A helical minibinder against a cyanobacterial DM13 protein

A methionine on one of the target's strands, together with a nearby tyrosine and a loop phenylalanine, forms a greasy patch in a site otherwise rich in acidic residues. The target is a DM13 domain-containing protein from Cyanophyceae, and the binder has 74 residues in three helices.

Target sequence: MIRTLLNRCAVVGAVVLTSLTVSFPANADTEADVISSGSFTGVNNHAVTGSVTIVETETGTYAVLDPTFSLDNAPDPKLAFGKDGQYDAETLFHPLTSLTGAQMYLIPDDIDPEDYNEFWLWCERFNVGLGVAPIQE

Starting binder: QSREERREERREERRERNPEEGIRRQIKLVEYLHRSYIDALQNPSSSEYQKELYRFLLMSAIIRLRRLRRRAQQ

The predicted pose of the binder on its target:
């Protein structure tokens, strides 16, 4: 459902009226629960602060960055998962849209966050890590 | 075993844990999402879509908190 809304927002980004019609599922009983969370550490001399929380709902799973999030000025930062010190390029799923502050991202359905124990900030252009958060329940 | 079956098993395991601990964890999530929502409302870089997502997650976390409290009183 939220992937559909994100896709519709991407498709309807040229139509202002759709922002007024963006609606979430009508399921009043949708619950949100934490799968995992962790705090960022900078990698390769980058400064990173803040935390990520992986939040599951019946209609989608989200990576939530907290208000204290900050990444120094780095080229091409993108979001991904990893395990045991290894970024997984198959999980690269969204550009980071702000260097600071609270943000949230729908995690594509083909990525199961429970298969990973790290959340990565990755520079795809130069193929280097910018930051990593070990994520635990 | 499908991904949805694993999700349901983990939700059941969490429901079977100490109810007071589960409630405390959920309160922390609600507080976290509330702070994040307020920050997003004040951030010029936040889209209307992002603000609506924060509102959705916050309300969904509150719904779960209410259910956990009702379950603990049974």
């Amino acid at each position: 459902m939220i992937r559909t809304l994100l896709n519709r927002c991407a498709v309807v980004g040229a139509v202002v009226l759709t922002s007024l019609t963006v609606s979430f599922p009508a399921n009043a009983d949708t619950e949100a629960d934490v799968i995992s969370s962790g705090s960022f550490t900078g990698v390769n001399n980058h400064a990173v602060t803040g935390s990520v929380t992986i939040v599951e709902t019946e209609t989608g799973t989200y990576a939530v960055l907290d208000p204290t999030f900050s990444l120094d000025n780095a080229p091409d930062p993108k979001l991904a998962f990893g395990k045991d010190g290894q970024y997984d390029a198959e999980t690269l799923f969204h550009p980071l849209t702000s260097l600071t502050g609270a943000q949230m991202y729908l995690i594509p359905d083909d990525i199961d966050p429970e298969d990973y124990n790290e959340f990565w900030l990755w520079c795809e252009r130069f193929n280097v890590g910018l930051g990593v958060a070990p994520i635990q329940e | 075993q499908s991904r949805e079956e694993r999700r349901e098993e983990r939700r059941e395991e969490r429901r079977e844990r100490n109810p007071e601990e589960g409630i405390r964890r959920q309160i922390k999530l609600v507080e976290y999402l509330h702070r994040s929502y307020i920050d997003a409302l004040q951030n010029p870089s936040s889209s209307e879509y992002q603000k609506e997502l924060y509102r959705f997650l916050l309300m969904s976390a509150i719904i779960r908190l209410r259910r956990l409290r009702r379950r603990a009183q049974q």

Every structure here is computed, and every verdict on binding comes from a predicted interface, with nothing measured. Each mutant carries binder substitutions and is compared with the working design, the best so far.

With L29N, in helix 2, the modelled interface deteriorates sharply. Leucine rests against target D33 and V34, whereas asparagine reaches only V34, and the binder shifts. A polar amide probably covers this strand less well, so leucine stays.

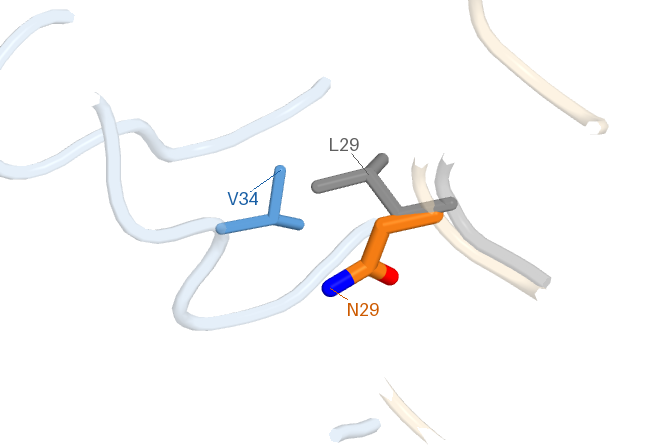
L29N beside target V34, with the old binder overlaid on the new pose, the old side chain gray, the new one orange and the target blue. Throughout, dashed lines are the polar contacts of just the one model drawn; the text counts only contacts that most of the models share.

L53F, in helix 3, leaves the ranking about level. Leucine touches target F24, Y62 and M104, the greasy patch, while phenylalanine keeps only M104. The lost contacts appear to be worth little, and the working design stands.

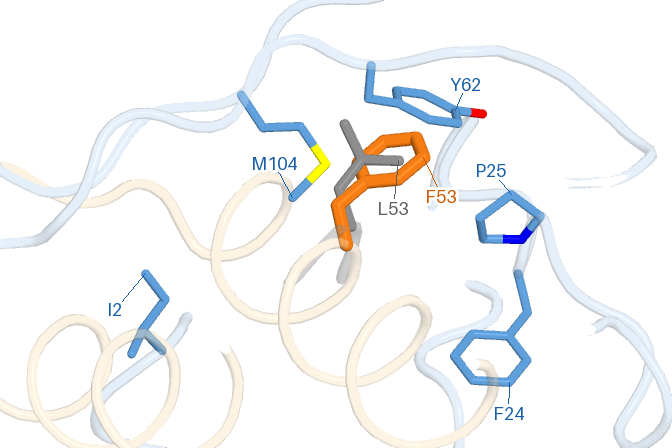
L53F with target F24, Y62 and M104.

R6K+R35Y+S60Y+R67K ranks worse and is dropped. Binder K6 loses the salt bridge to target D112, and Y60 loses serine's hydrogen bond to the target T30 backbone. Position 35 stays peripheral, while K67 keeps the bridge to target E31 and adds D29. No single substitution can be blamed.

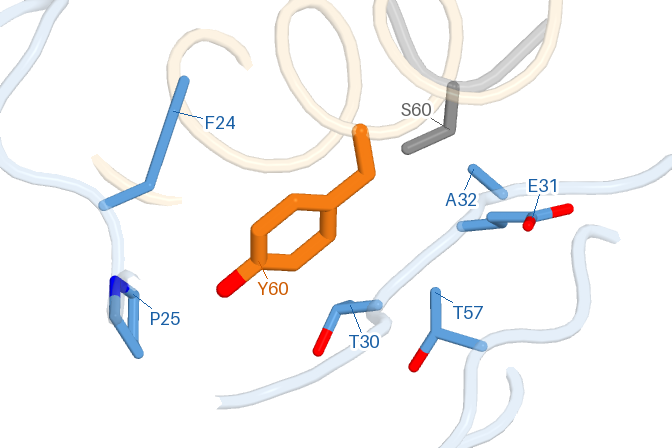
S60Y with target T30, E31 and A32.

R10H+R11Y+Y49W+F56Y is predicted to impair binding. The helix 1 arginines trade salt bridges to target E114, E137 and E58 for hydrogen bonds and packing. Binder W49 meets target V22, and Y56 hydrogen-bonds to target T57 and T59. The lost charge may outweigh these gains, and the mutant is set aside.

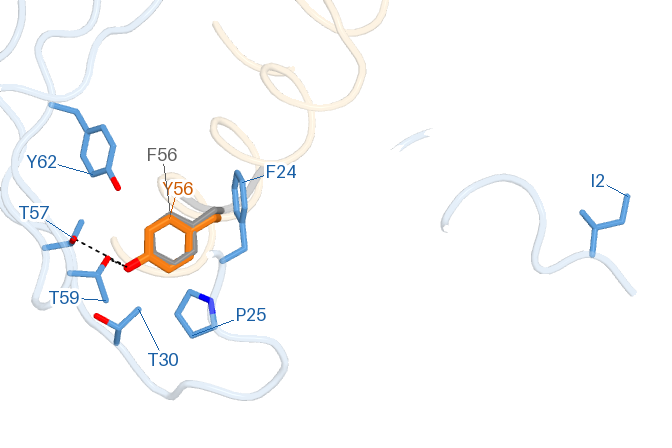
F56Y with target F24, P25, T57 and T59.

With L53G, predicted affinity increases greatly, giving a new working design. Glycine only grazes target F24 and M104, but binder Y49 now reaches target F24, and binder S36 meets target P67. Since leucine and phenylalanine perform alike, both may be too bulky to let the surrounding residues settle against the target.

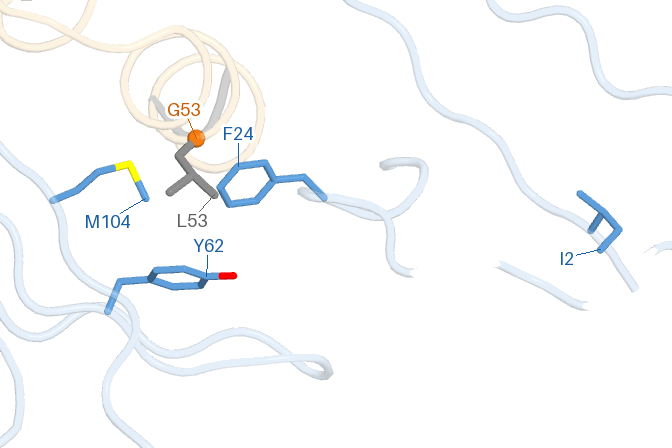
L53G with target F24, Y62 and M104.

L33Y+S36I+Q50V+S60H ranks far worse and is discarded. The mutant cannot be placed reliably, so its contacts are unknown. In the working design, binder L33 and S36 lie by target V64 and P67, Q50 hydrogen-bonds to the target M104 backbone, and S60 nestles against target T30, E31 and A32. Crowding by larger side chains is one possible cause.

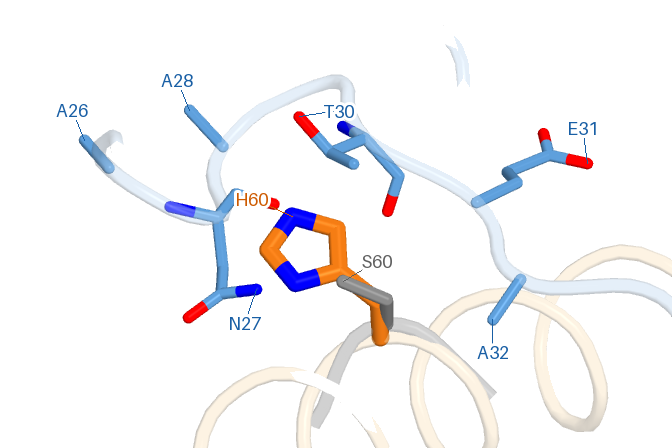
S60H overlaid on the earlier design's pose, with target T30, E31 and A32.

Y32L, in helix 2, makes little difference to predicted affinity. Leucine still touches target T53 and D66 but lacks tyrosine's hydrogen bonds to the target backbone at V64 and D66. Those bonds seem dispensable, though tyrosine is retained.

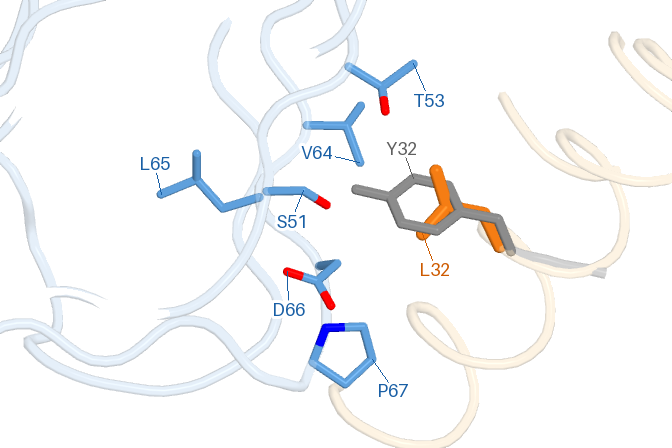
Y32L with target T53, V64 and D66.

With E4Y+I27T+Y54L+I63R, the modelled interface improves, and all four are carried forward. Binder Y4 lies along target E56, T57 and E58, where glutamate had no lasting contact. R63 adds hydrogen bonds to the target's loop backbone at N27, A28 and T30. Position 27 remains out of contact, and L54 keeps only target M104 from tyrosine's wider footprint. A more positive binder plausibly suits this acidic surface, but the credit cannot be divided.

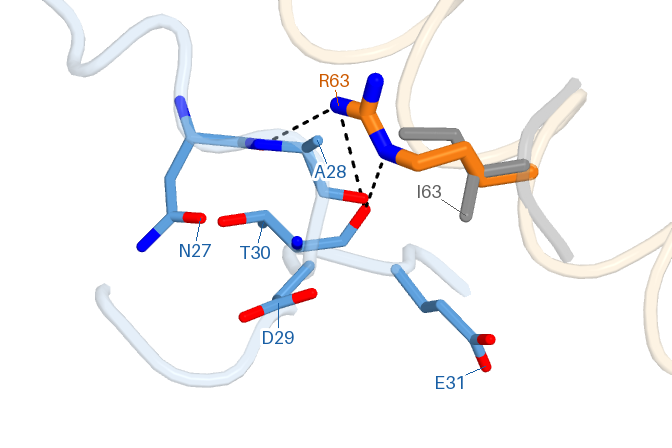
I63R with target N27, A28 and T30.

L54G ranks about the same and is not adopted. Glycine gives up most of the contact with target M104, and binder Y49 loses its own contact there. Unlike its neighbor at 53, this leucine appears to be neither an obstacle nor an anchor.

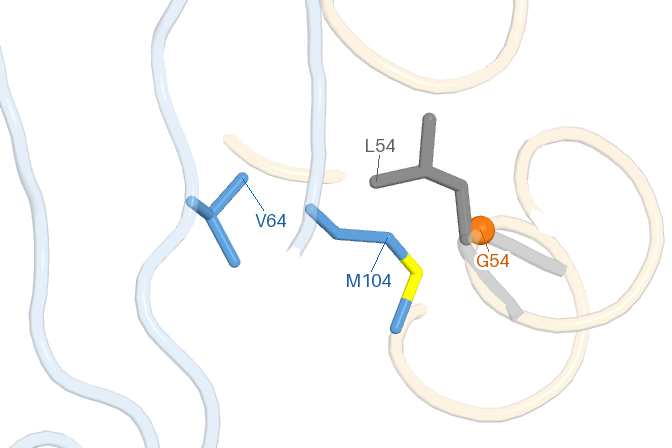
L54G with target V64 and M104.

R15N, in helix 1, is predicted to improve binding and joins the working design. Asparagine abandons a salt bridge to target D33 and finds no stable partner, while binder R11 gains a hydrogen bond to the target V34 backbone. Binder R11 and R64 also pair with target D33, so removing an arginine may ease competition there.

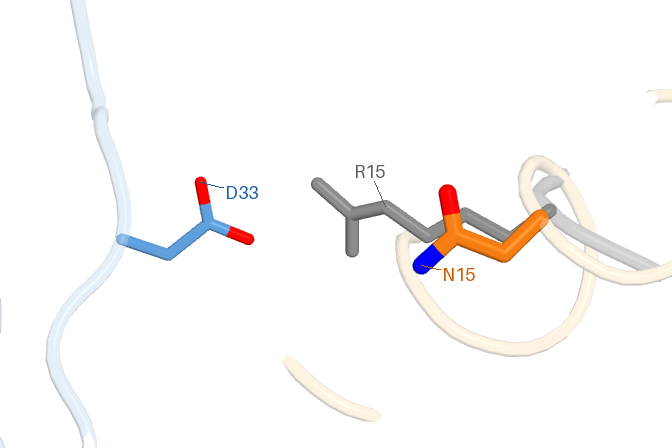
R15N with target D33.

F56M, in helix 3, leaves predicted affinity essentially unchanged. Phenylalanine covers target F24, P25, T30 and T57, while methionine keeps F24 and turns to A26 and Y62. Either hydrophobic side chain seems adequate, and phenylalanine stays.

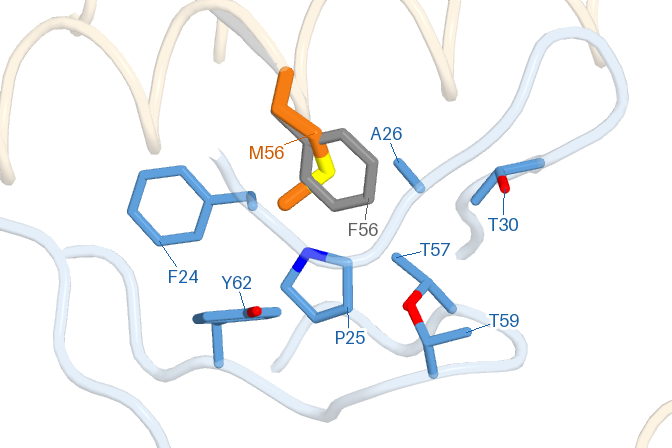
F56M with target F24, P25, A26 and Y62.

With R7P+L29V+R63M+R67N, predicted affinity decreases, so none is kept. Proline removes salt bridges to target E56, D112 and E114 and may distort helix 1. Valine loses target D33, as asparagine did at position 29. Binder M63 lets go of the target's loop backbone, and N67 swaps a salt bridge with target E31 for a hydrogen bond. Several of these losses could contribute.

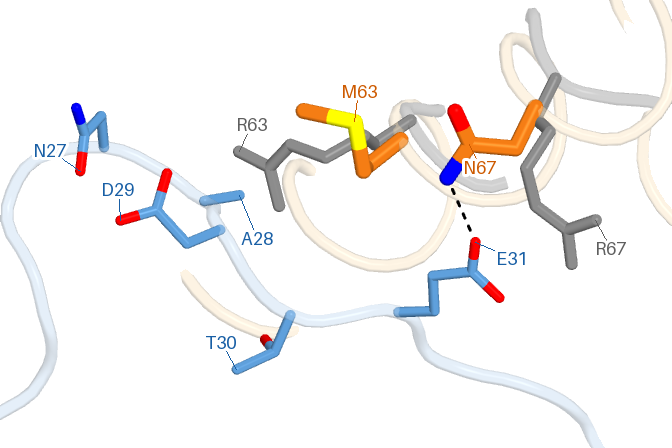
R63M+R67N with target A28, T30 and E31.

Q50M, in helix 3, ranks level with the working design, which keeps its glutamine. Methionine touches target Q103 but loses both packing and a backbone hydrogen bond at M104. A new contact between binder L54 and target V64 may compensate.

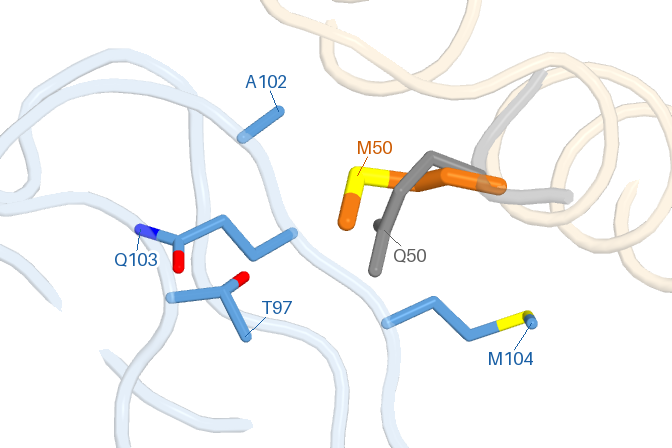
Q50M with target Q103 and M104.

R11Q is predicted neither to improve nor to impair binding. Arginine forms salt bridges with target D33 and E56 and a hydrogen bond to the V34 backbone, while glutamine merely brushes D33. The contacts do not explain this tolerance, and they caution against crediting the V34 bond for the R15N gain. Arginine stays.

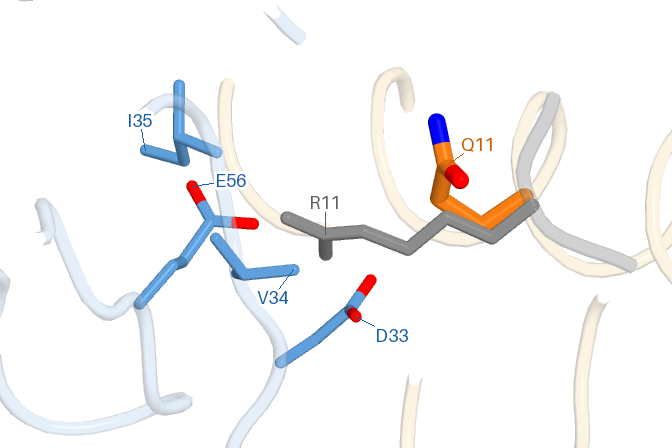
R11Q with target D33, V34 and E56.

With R63E, the ranking holds steady. Glutamate loses the backbone hydrogen bonds to target A28 and T30 and sits near the like-charged D29, still touching E31. Arginine is retained, but it seems unlikely to account alone for the gain of the mutant that introduced it.

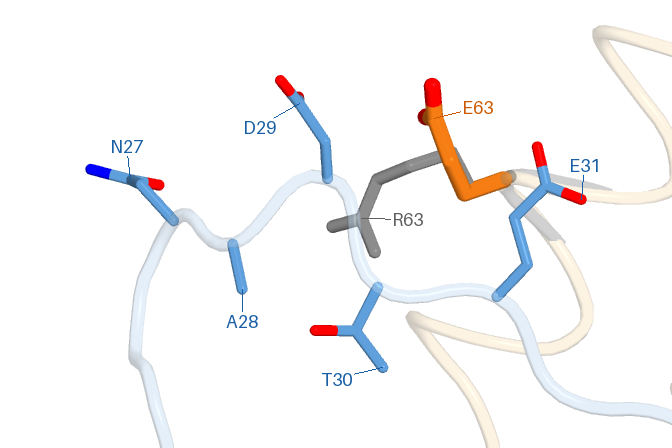
R63E with target A28, D29, T30 and E31.

R3E leaves predicted affinity much as it was. Backbone hydrogen bonds to target D109 and I111 give way to a like-charge approach to D112 and E114. The tip of helix 1 may be flexible enough to absorb the reversal. The working design is unchanged.

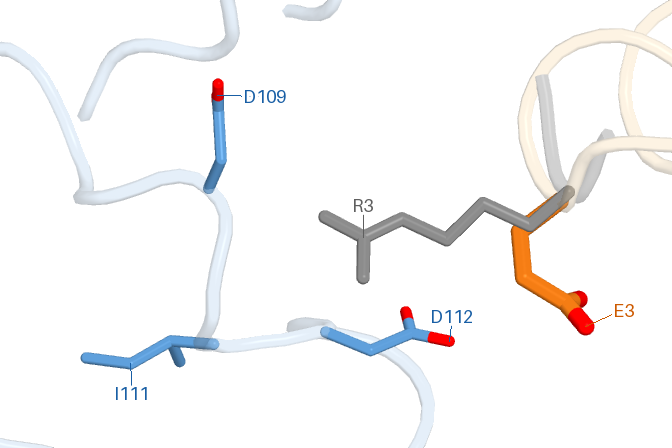
R3E with target D109, I111 and D112.

R25G+Y32L+Q50M+E52Q ranks about the same and is not taken up. Binder R25 had only skimmed target E137, and Q52 touches target F24 as glutamate did. Positions 32 and 50 lose their hydrogen bonds but keep much of their packing, consistent with the tolerance each shows alone.

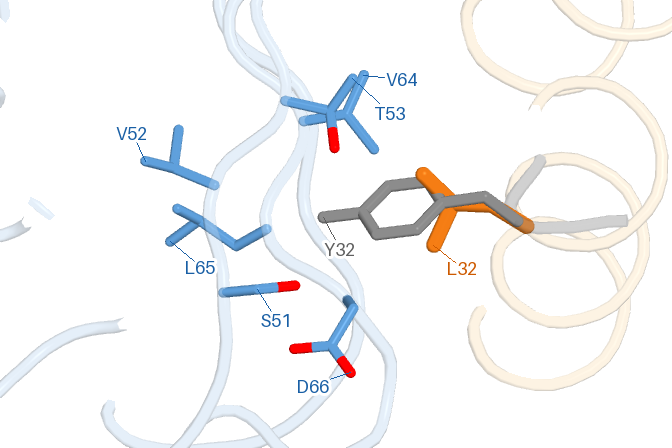
Y32L with target S51, T53, V64 and D66.

The best design overall is E4Y+R15N+I27T+L53G+Y54L+I63R, which ranks far better than the start.

Final binder: QSRYERREERREERNERNPEEGIRRQTKLVEYLHRSYIDALQNPSSSEYQKEGLRFLLMSAIRRLRRLRRRAQQ

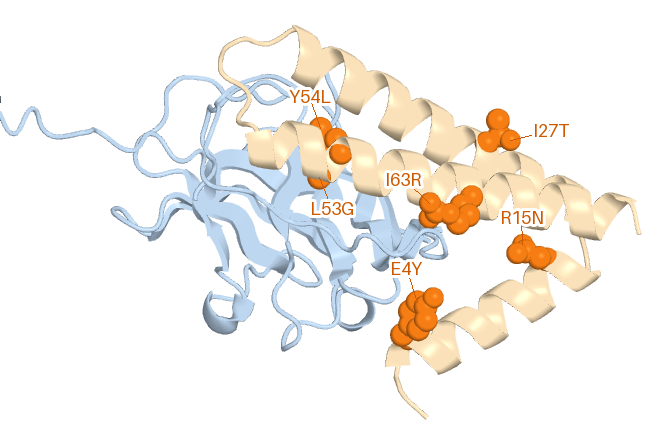
The final complex, with the target pale blue, the binder pale orange and side chains that differ from the start as orange spheres.

The predictions most clearly favor a binder with leucine at 29 against target D33 and V34, glycine at 53 facing target F24 and M104, and asparagine over arginine at 15. Hydrophobic binder residues at 49, 56 and 57 cover the greasy patch around that glycine. Combined substitutions suggest, less firmly, tyrosine at 4, a small residue at 60, and arginines at 7 and 10 facing the target's acids. Binder D39 and R64 also make polar contacts but are untested.

Positions 3, 11, 32, 50, 54 and 63 each tolerate losing contacts, so a modelled bond need not be an important one. The predictions argue against a polar residue at 29 and bulk at 53 and, more tentatively, against rings at 60, proline in helix 1 and removing several salt bridges at once.